# Minibinder variants against an OmpA-like domain-containing protein

A phenylalanine on one of the target's strands lay at the centre of this site, touched by both helices of an 85-residue minibinder. The target, an OmpA-like domain-containing protein from Fusobacteriaceae, also met the binder through neighbouring strands and its N-terminal helix. All structures and binding effects here were computed, not measured.

Target sequence: MKKLQILLAALTICTAANAAQLELKGGFEPFREGKNGYADFDRGASIGAEALFNCEDKPFDYGFGIERKSHFKGDSRSSNDLSGANAYPIYLTGKSFVSDDLFYVVGRLGWAMYENSGAEDGLYAGLGIGKQYGNITLEGMYEHFDVNTSSKFYSADQAGVFSLKVGYRFGENRRDVIAREKEETARLEQERYQAEEARLAAEKEAKEKEEAARLLAEEEALRAEETARAAAREEMLEKYSSITLSASYGVNELTTSELDSGLMDKINTDLADEAGVIEVKAYTDSKGSESYNKKLSQDRADKVADAIREKLTNENIEVKAEGLGETNFLNDNSTAELRRANRRVEIKFIAE

Starting binder: PSEKEKIAEEIRKLSKILTRQLNEAHATFQKIMVVLPKYLAALKRAGGDLDDPEVQKYARQLNELGKELAPQLIEFLKTIEEYMN

Predicted starting complex, target first:
Amino acid sequence: MKKLQILLAALTICTAANAAQLELKGGFEPFREGKNGYADFDRGASIGAEALFNCEDKPFDYGFGIERKSHFKGDSRSSNDLSGANAYPIYLTGKSFVSDDLFYVVGRLGWAMYENSGAEDGLYAGLGIGKQYGNITLEGMYEHFDVNTSSKFYSADQAGVFSLKVGYRFGENRRDVIAREKEETARLEQERYQAEEARLAAEKEAKEKEEAARLLAEEEALRAEETARAAAREEMLEKYSSITLSASYGVNELTTSELDSGLMDKINTDLADEAGVIEVKAYTDSKGSESYNKKLSQDRADKVADAIREKLTNENIEVKAEGLGETNFLNDNSTAELRRANRRVEIKFIAE
Amino acid sequence: PSEKEKIAEEIRKLSKILTRQLNEAHATFQKIMVVLPKYLAALKRAGGDLDDPEVQKYARQLNELGKELAPQLIEFLKTIEEYMN
């Protein structure tokens, strides 16, 4: 097993170095007919080697070879057989391949040499058919030999030989290269087709994702804008959740002048698009009766409310006034300063 | 040396011998392929006369090349046969 593997590897290297194909052949020759004589030749076997070259763009191989044919002598029926003799045809060869199936017609022409015989070298010619199964060949051939002897040692001057041969080919022939290239080209075209389909599918998916992302970003932007507007409105409304006008002056000194044009300008600007109620609540300190302080605070709330109504530009805002008297103190009433802070009017906008 | 190294060296030695033998046979074959068309052309010029001096000149050249090729091919075949025995 290892010897055969080593030989096969060495022959493969040899063919690569020579840009040739080699074929080793074994043959069996059941019929070796004697011609121009009275008896046949012995049956025998052969071993051979053939170097082959491909023609460019043609189903034709050409080359040269040699065989050793065993027992190439008159057969035992002739009596007094001699020990086996070998014949060595050397030849040029041509193989013409028929389309589709690697069937071929083969011709060989050369010279046969005879070992340990009374024969001189002579013409060798062969014609046959064969088929190549991958690296294996099967071949049938009819071969002609001139023996060229005046001796009756061979019983005939010529031989016709029918050969059955099995060969193993080393190296890569042009037909195998072409077949492999066609298969590779077809595979690459299939890969290109599949890649193009994948590219188009990916492009479609990318466009769909881009559109979905754009729509999502647009929705998020609208939602963010809505949230920002709501937050800005809430912040603005908080500015008006409690505005304290101090009654730091004596009785009846809280007047409309504390609603200067700056405050009302801000109210008219900030609340221009709102609807709701401006509550005006007035408070007193703890000095005086409850009923007196209720009336006093109501009069203060009414005056402030009337001042607001006079300058307010938004018709969708109602102004309500309520005097709450001596309630809701911001501070205890222990000092004049703390009492002054309790004497106040609070303005509050309550949105709808 | 390892078993793998011994095998590789044996492959190298055998392939070197076979390549040399095939190169020699191939070179002789190339010479035959140069002379063969000249022989056929001479034969055509001579109207098929095998005894024509120019035809005979190329016939002798082909014969001498065949005598050179024969031992080259025998050596190649024997190398394969002896290795397997």

Each variant carried one swap in the template, meaning the best binder up to that point.

## The edge of the strands

As far as predicted binding went, His26Phe was neutral. Histidine and phenylalanine both rested against target Phe53 from binder helix 1, suggesting that either ring served. Elsewhere, binder Ala70 picked up target Ile90, and binder Asn23 lost its hydrogen bond to target Asn18. The template kept His26.

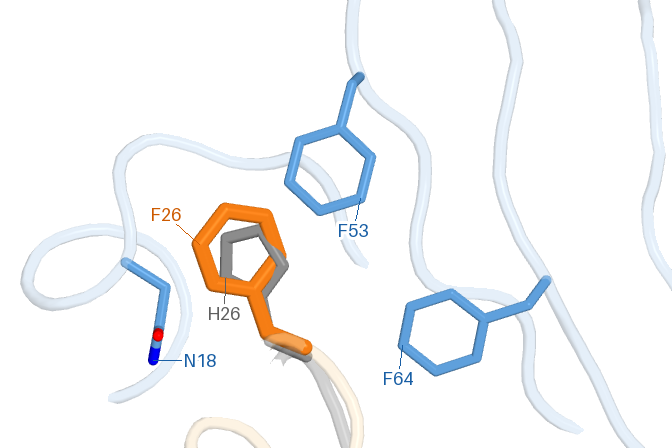
His26Phe, with the old side chain in gray, the new one in orange, and target Asn18, Phe53 and Phe64 in blue. The close-ups each come from a single predicted structure, whose polar contacts are dashed; the text counts only contacts that most of the models share.

## Along the target's helix

The binder bearing Glu10Phe was predicted to stick far worse than the template. Glu10, on helix 1, had lain against target Ile6. A phenylalanine might seem a natural partner for isoleucine, but the variant could not be placed reliably, so no new contacts explained the drop. Glu10 stayed.

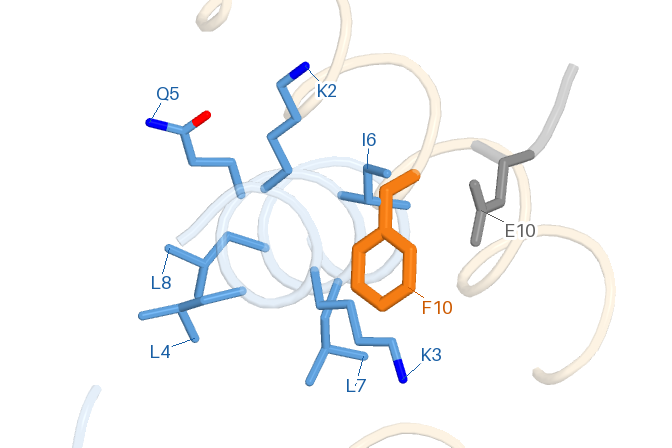
Glu10Phe laid onto the template's pose, beside target residues Lys2 through Leu8.

Swapping in Leu18Arg made the binder's modelled hold much looser. Leu18 had nestled among target Ala10, Leu11 and Cys14, and with arginine there was no dependable binding arrangement. That nonpolar patch probably offered nothing to compensate for burying a charge. The swap was dropped.

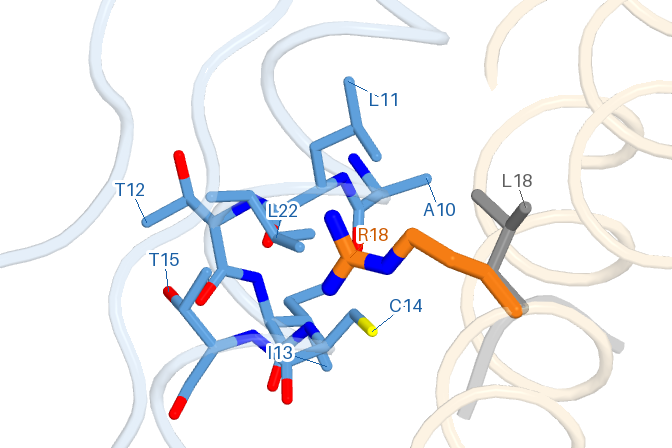
Leu18Arg superimposed on the template's pose, with target Ala10 through Thr15 and Leu22.

## The face of the strands

Introduced into this binder, Phe76Tyr was a predicted setback. Phe76, on helix 2, had contacted target Leu22 and Ala49, whereas the variant's position on the target was uncertain. Tyrosine adds only a hydroxyl, which may have lacked a hydrogen-bond partner among these nonpolar side chains. Phe76 was retained.

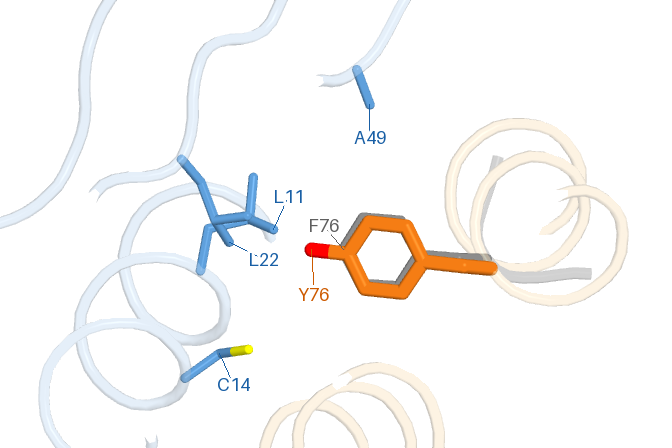
Phe76Tyr with target Leu11, Cys14, Leu22 and Ala49.

For Leu69Trp, the computed call was far better. The leucine, on helix 2, had made no lasting contact with the target, while tryptophan reached target Phe64, Tyr91 and Leu92. Binder His26 also gained target Phe64, and binder Met33 gained target Leu92. The broad indole ring probably filled space over the hydrophobic strands that leucine had left open. This variant became the template.

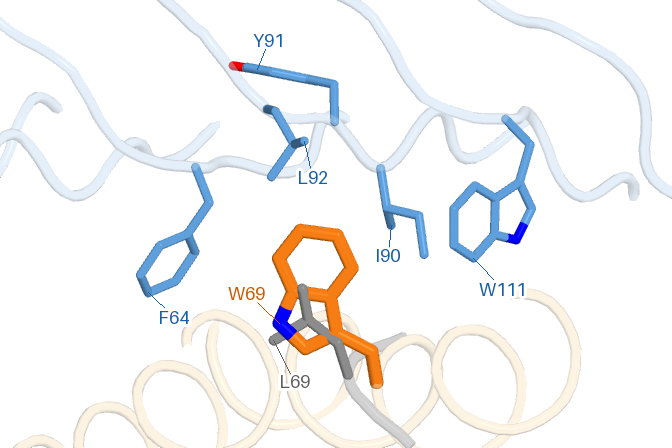
Leu69Trp with target Phe64, Ile90, Tyr91, Leu92 and Trp111.

Upon Ala25Asp, the complex was expected to form much less readily. The methyl group of Ala25, on helix 1, had sat against target Phe64, and the variant yielded no trustworthy arrangement. A larger, charged group was likely hard to accommodate against that ring, away from water. The template kept Ala25.

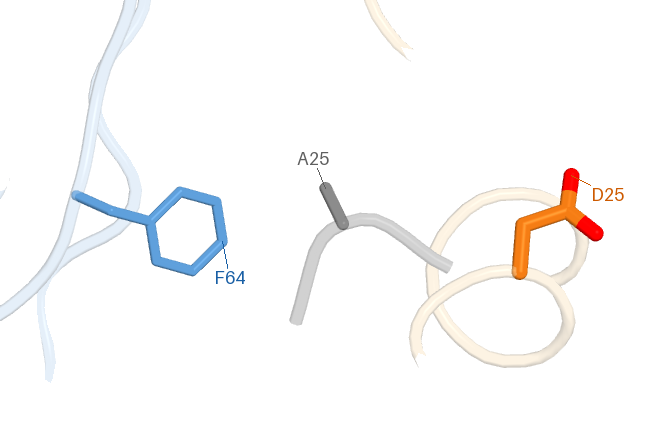
Ala25Asp laid onto the template's pose, next to target Phe64.

## Around target Leu7

In terms of predicted binding, Leu14Asp was neutral. Leu14, on helix 1, had leaned on target Leu7 and Ala10, while aspartate only grazed target Ile6 and Ala10. Binder Ile7 lost target Ile6, binder Tyr83 lost target Lys3 and Ile6, and binder Met84 gained target Ile47. The contacts did not explain why the thinner packing was tolerated. The swap was not carried forward.

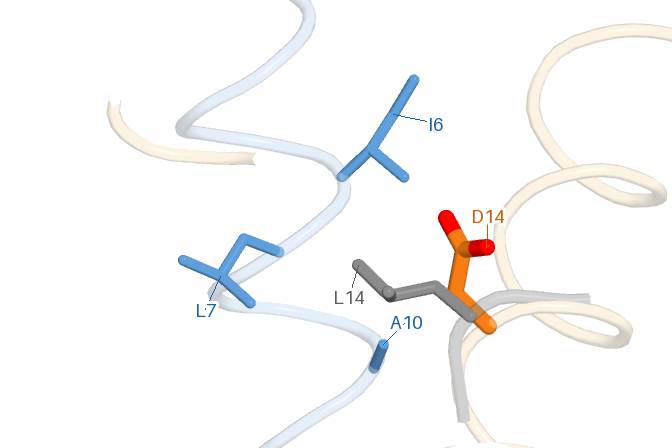
Leu14Asp with target Ile6, Leu7 and Ala10.

The binder bearing Ile80Trp was modelled as sticking far worse than the template. Ile80, on helix 2, had touched target Leu24, and the tryptophan variant found no convincing placement. Since both side chains are hydrophobic, size and shape were the likely problem where the target's helix met its strands. Ile80 stayed.

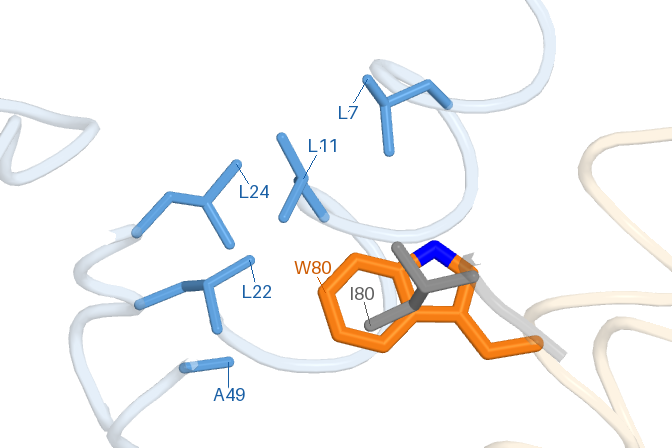
Ile80Trp with target Leu7, Leu11, Leu22, Leu24 and Ala49.

## Binder helix 1

The change His26Trp loosened the binder's predicted hold. In this template, histidine touched target Phe53 and Phe64, but tryptophan kept only Phe53. Binder Phe29 also lost target Tyr62, although binder Asn85 gained a backbone hydrogen bond to target Lys3. Given that phenylalanine had been tolerated in the earlier template, the position may have had room for a single ring but not a fused pair. His26 was retained.

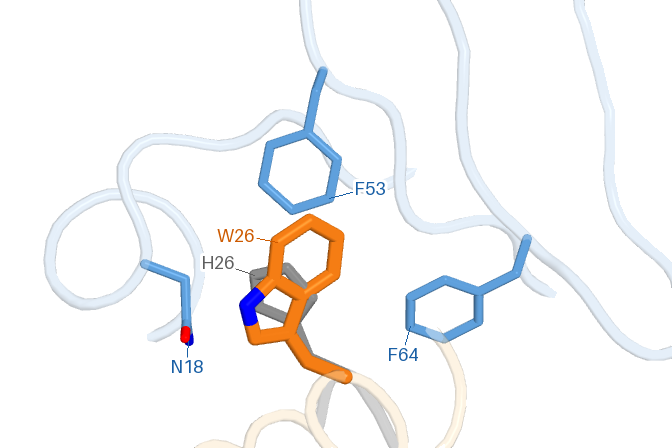
His26Trp with target Asn18, Phe53 and Phe64.

Introduced into the binder, Leu22Tyr was an improvement for computed binding. The leucine had contacted target Cys14, Asn18, Leu22 and Phe64, and tyrosine kept all but Cys14. Elsewhere, binder Leu14, Trp69 and Ile74 gained target Ile6, Trp111 and Tyr88, respectively, while binder Leu18 lost target Cys14 and binder Phe76 lost target Leu22. Tyrosine itself added no partner, so the benefit may have come from a small resettling of both helices. This variant became the template.

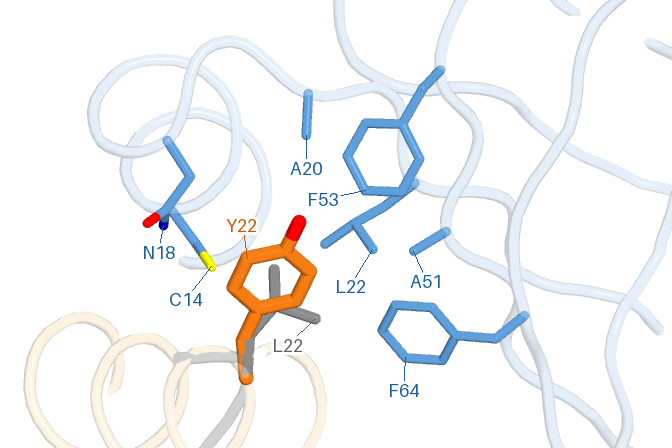
Binder Leu22Tyr with target Cys14, Asn18, Ala20, Leu22, Ala51, Phe53 and Phe64.

For Phe29His, the predicted call was no real difference. Phenylalanine had spread across target Phe53, Tyr62, Gly63, Phe64 and Leu92, whereas the smaller, more polar histidine met only Phe64. A new hydrogen bond from binder Asn63 to target Trp111 may have offset some of the lost packing. The template kept Phe29.

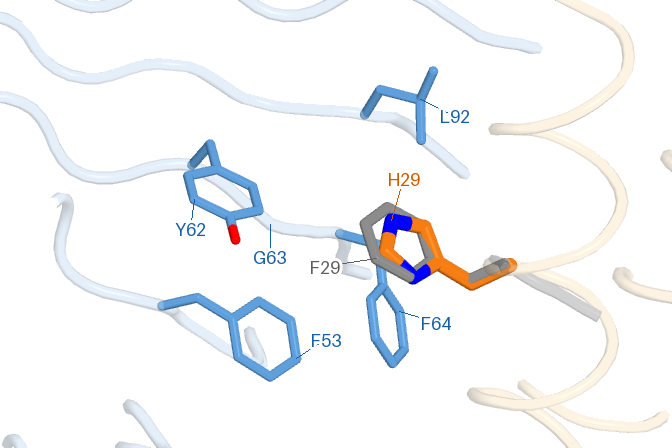
Phe29His with target Phe53, Tyr62, Gly63, Phe64 and Leu92.

Upon Ile11Thr, the complex was predicted to form less readily. Isoleucine had spanned target Ile6 and Ala9, but threonine reached only Ala9. Binder Tyr22 traded target Phe64 for Cys14, and binder Trp69 lost target Trp111. The shorter, more polar side chain probably covered the nonpolar face of the target's helix less well. The swap was set aside.

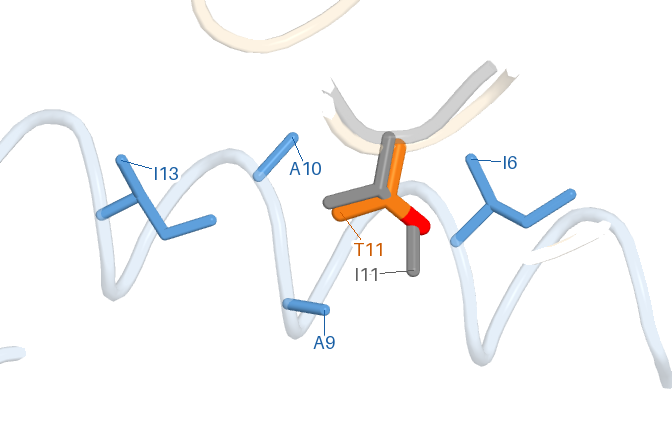
Ile11Thr with target Ile6, Ala9, Ala10 and Ile13.

## The flanks near target Trp111 and Asn18

As far as modelled binding went, Gly66Lys was beneficial. Glycine, on helix 2, had only brushed target Ile90, Trp111 and Met113. Lysine lay along Trp111 and Met113 and formed a salt bridge with target Asp121. Binder Lys78 also gained a salt bridge with target Glu115, while binder Trp69 lost target Leu92. Lysine plausibly suited this spot because its hydrocarbon stem could cover nonpolar surface while its charged tip reached an acid. This variant became the template.

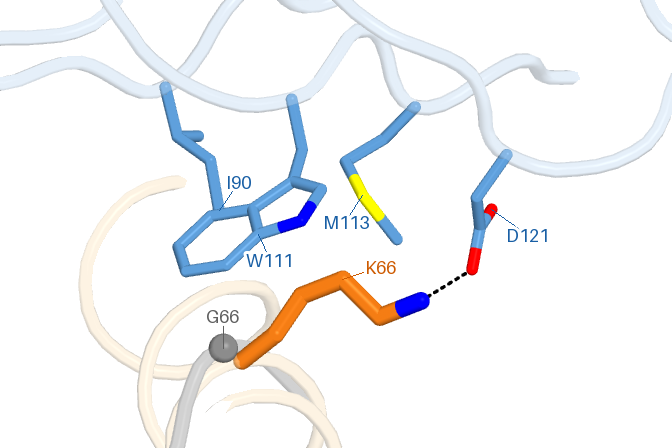
Gly66Lys with target Ile90, Trp111, Met113 and Asp121.

The binder bearing Tyr22Met was expected to stick about as well as the template. Methionine kept target Asn18 and Leu22 and exchanged Phe64 for Cys14. Binder Glu81 no longer packed against target Arg68, nor binder Met84 against target Leu7. An aromatic ring thus seemed unnecessary here, and what mattered may have been that both tyrosine and methionine reach farther than leucine. Tyr22 stayed.

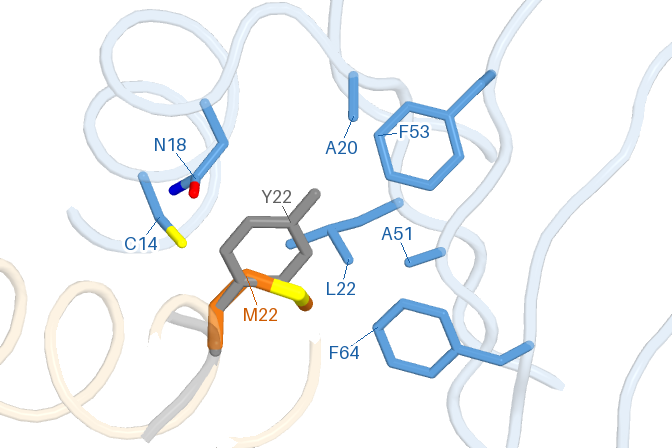
Binder Tyr22Met with target Cys14, Asn18, Ala20, Leu22, Ala51, Phe53 and Phe64.

## The whole interface

The best design overall was Leu22Tyr/Gly66Lys/Leu69Trp. It was predicted to bind far better than the starting binder, and its interface was modelled with confidence.

Final binder: PSEKEKIAEEIRKLSKILTRQYNEAHATFQKIMVVLPKYLAALKRAGGDLDDPEVQKYARQLNELKKEWAPQLIEFLKTIEEYMN

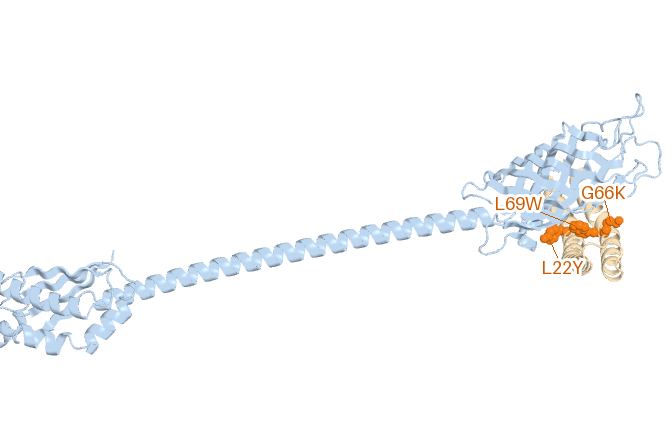
The final complex, with the target in pale blue, the binder in pale orange, and the side chains of Leu22Tyr/Gly66Lys/Leu69Trp as orange spheres.

The predictions favored a largely hydrophobic binder face covering both the target's helix and the strands around target Phe64. Over the strands, they favored a large aromatic at binder position 69, a small nonpolar residue at 25, and phenylalanine at 76. Along the target's helix, they favored aliphatic side chains at binder positions 11, 18 and 80. On the flanks, they preferred tyrosine or methionine at 22, histidine or phenylalanine at 26, and a lysine at 66 within reach of target Asp121. Binder positions 14 and 29 each tolerated a more polar residue despite their nonpolar contacts.

The swaps to avoid, by the same predictions, were arginine at 18 or aspartate at 25, which put charge against nonpolar surface, and threonine at 11 or tyrosine at 76, which brought in hydroxyls. Phenylalanine in place of Glu10 was also disfavored, as was tryptophan at 26 or 80, where a smaller side chain already reached the target.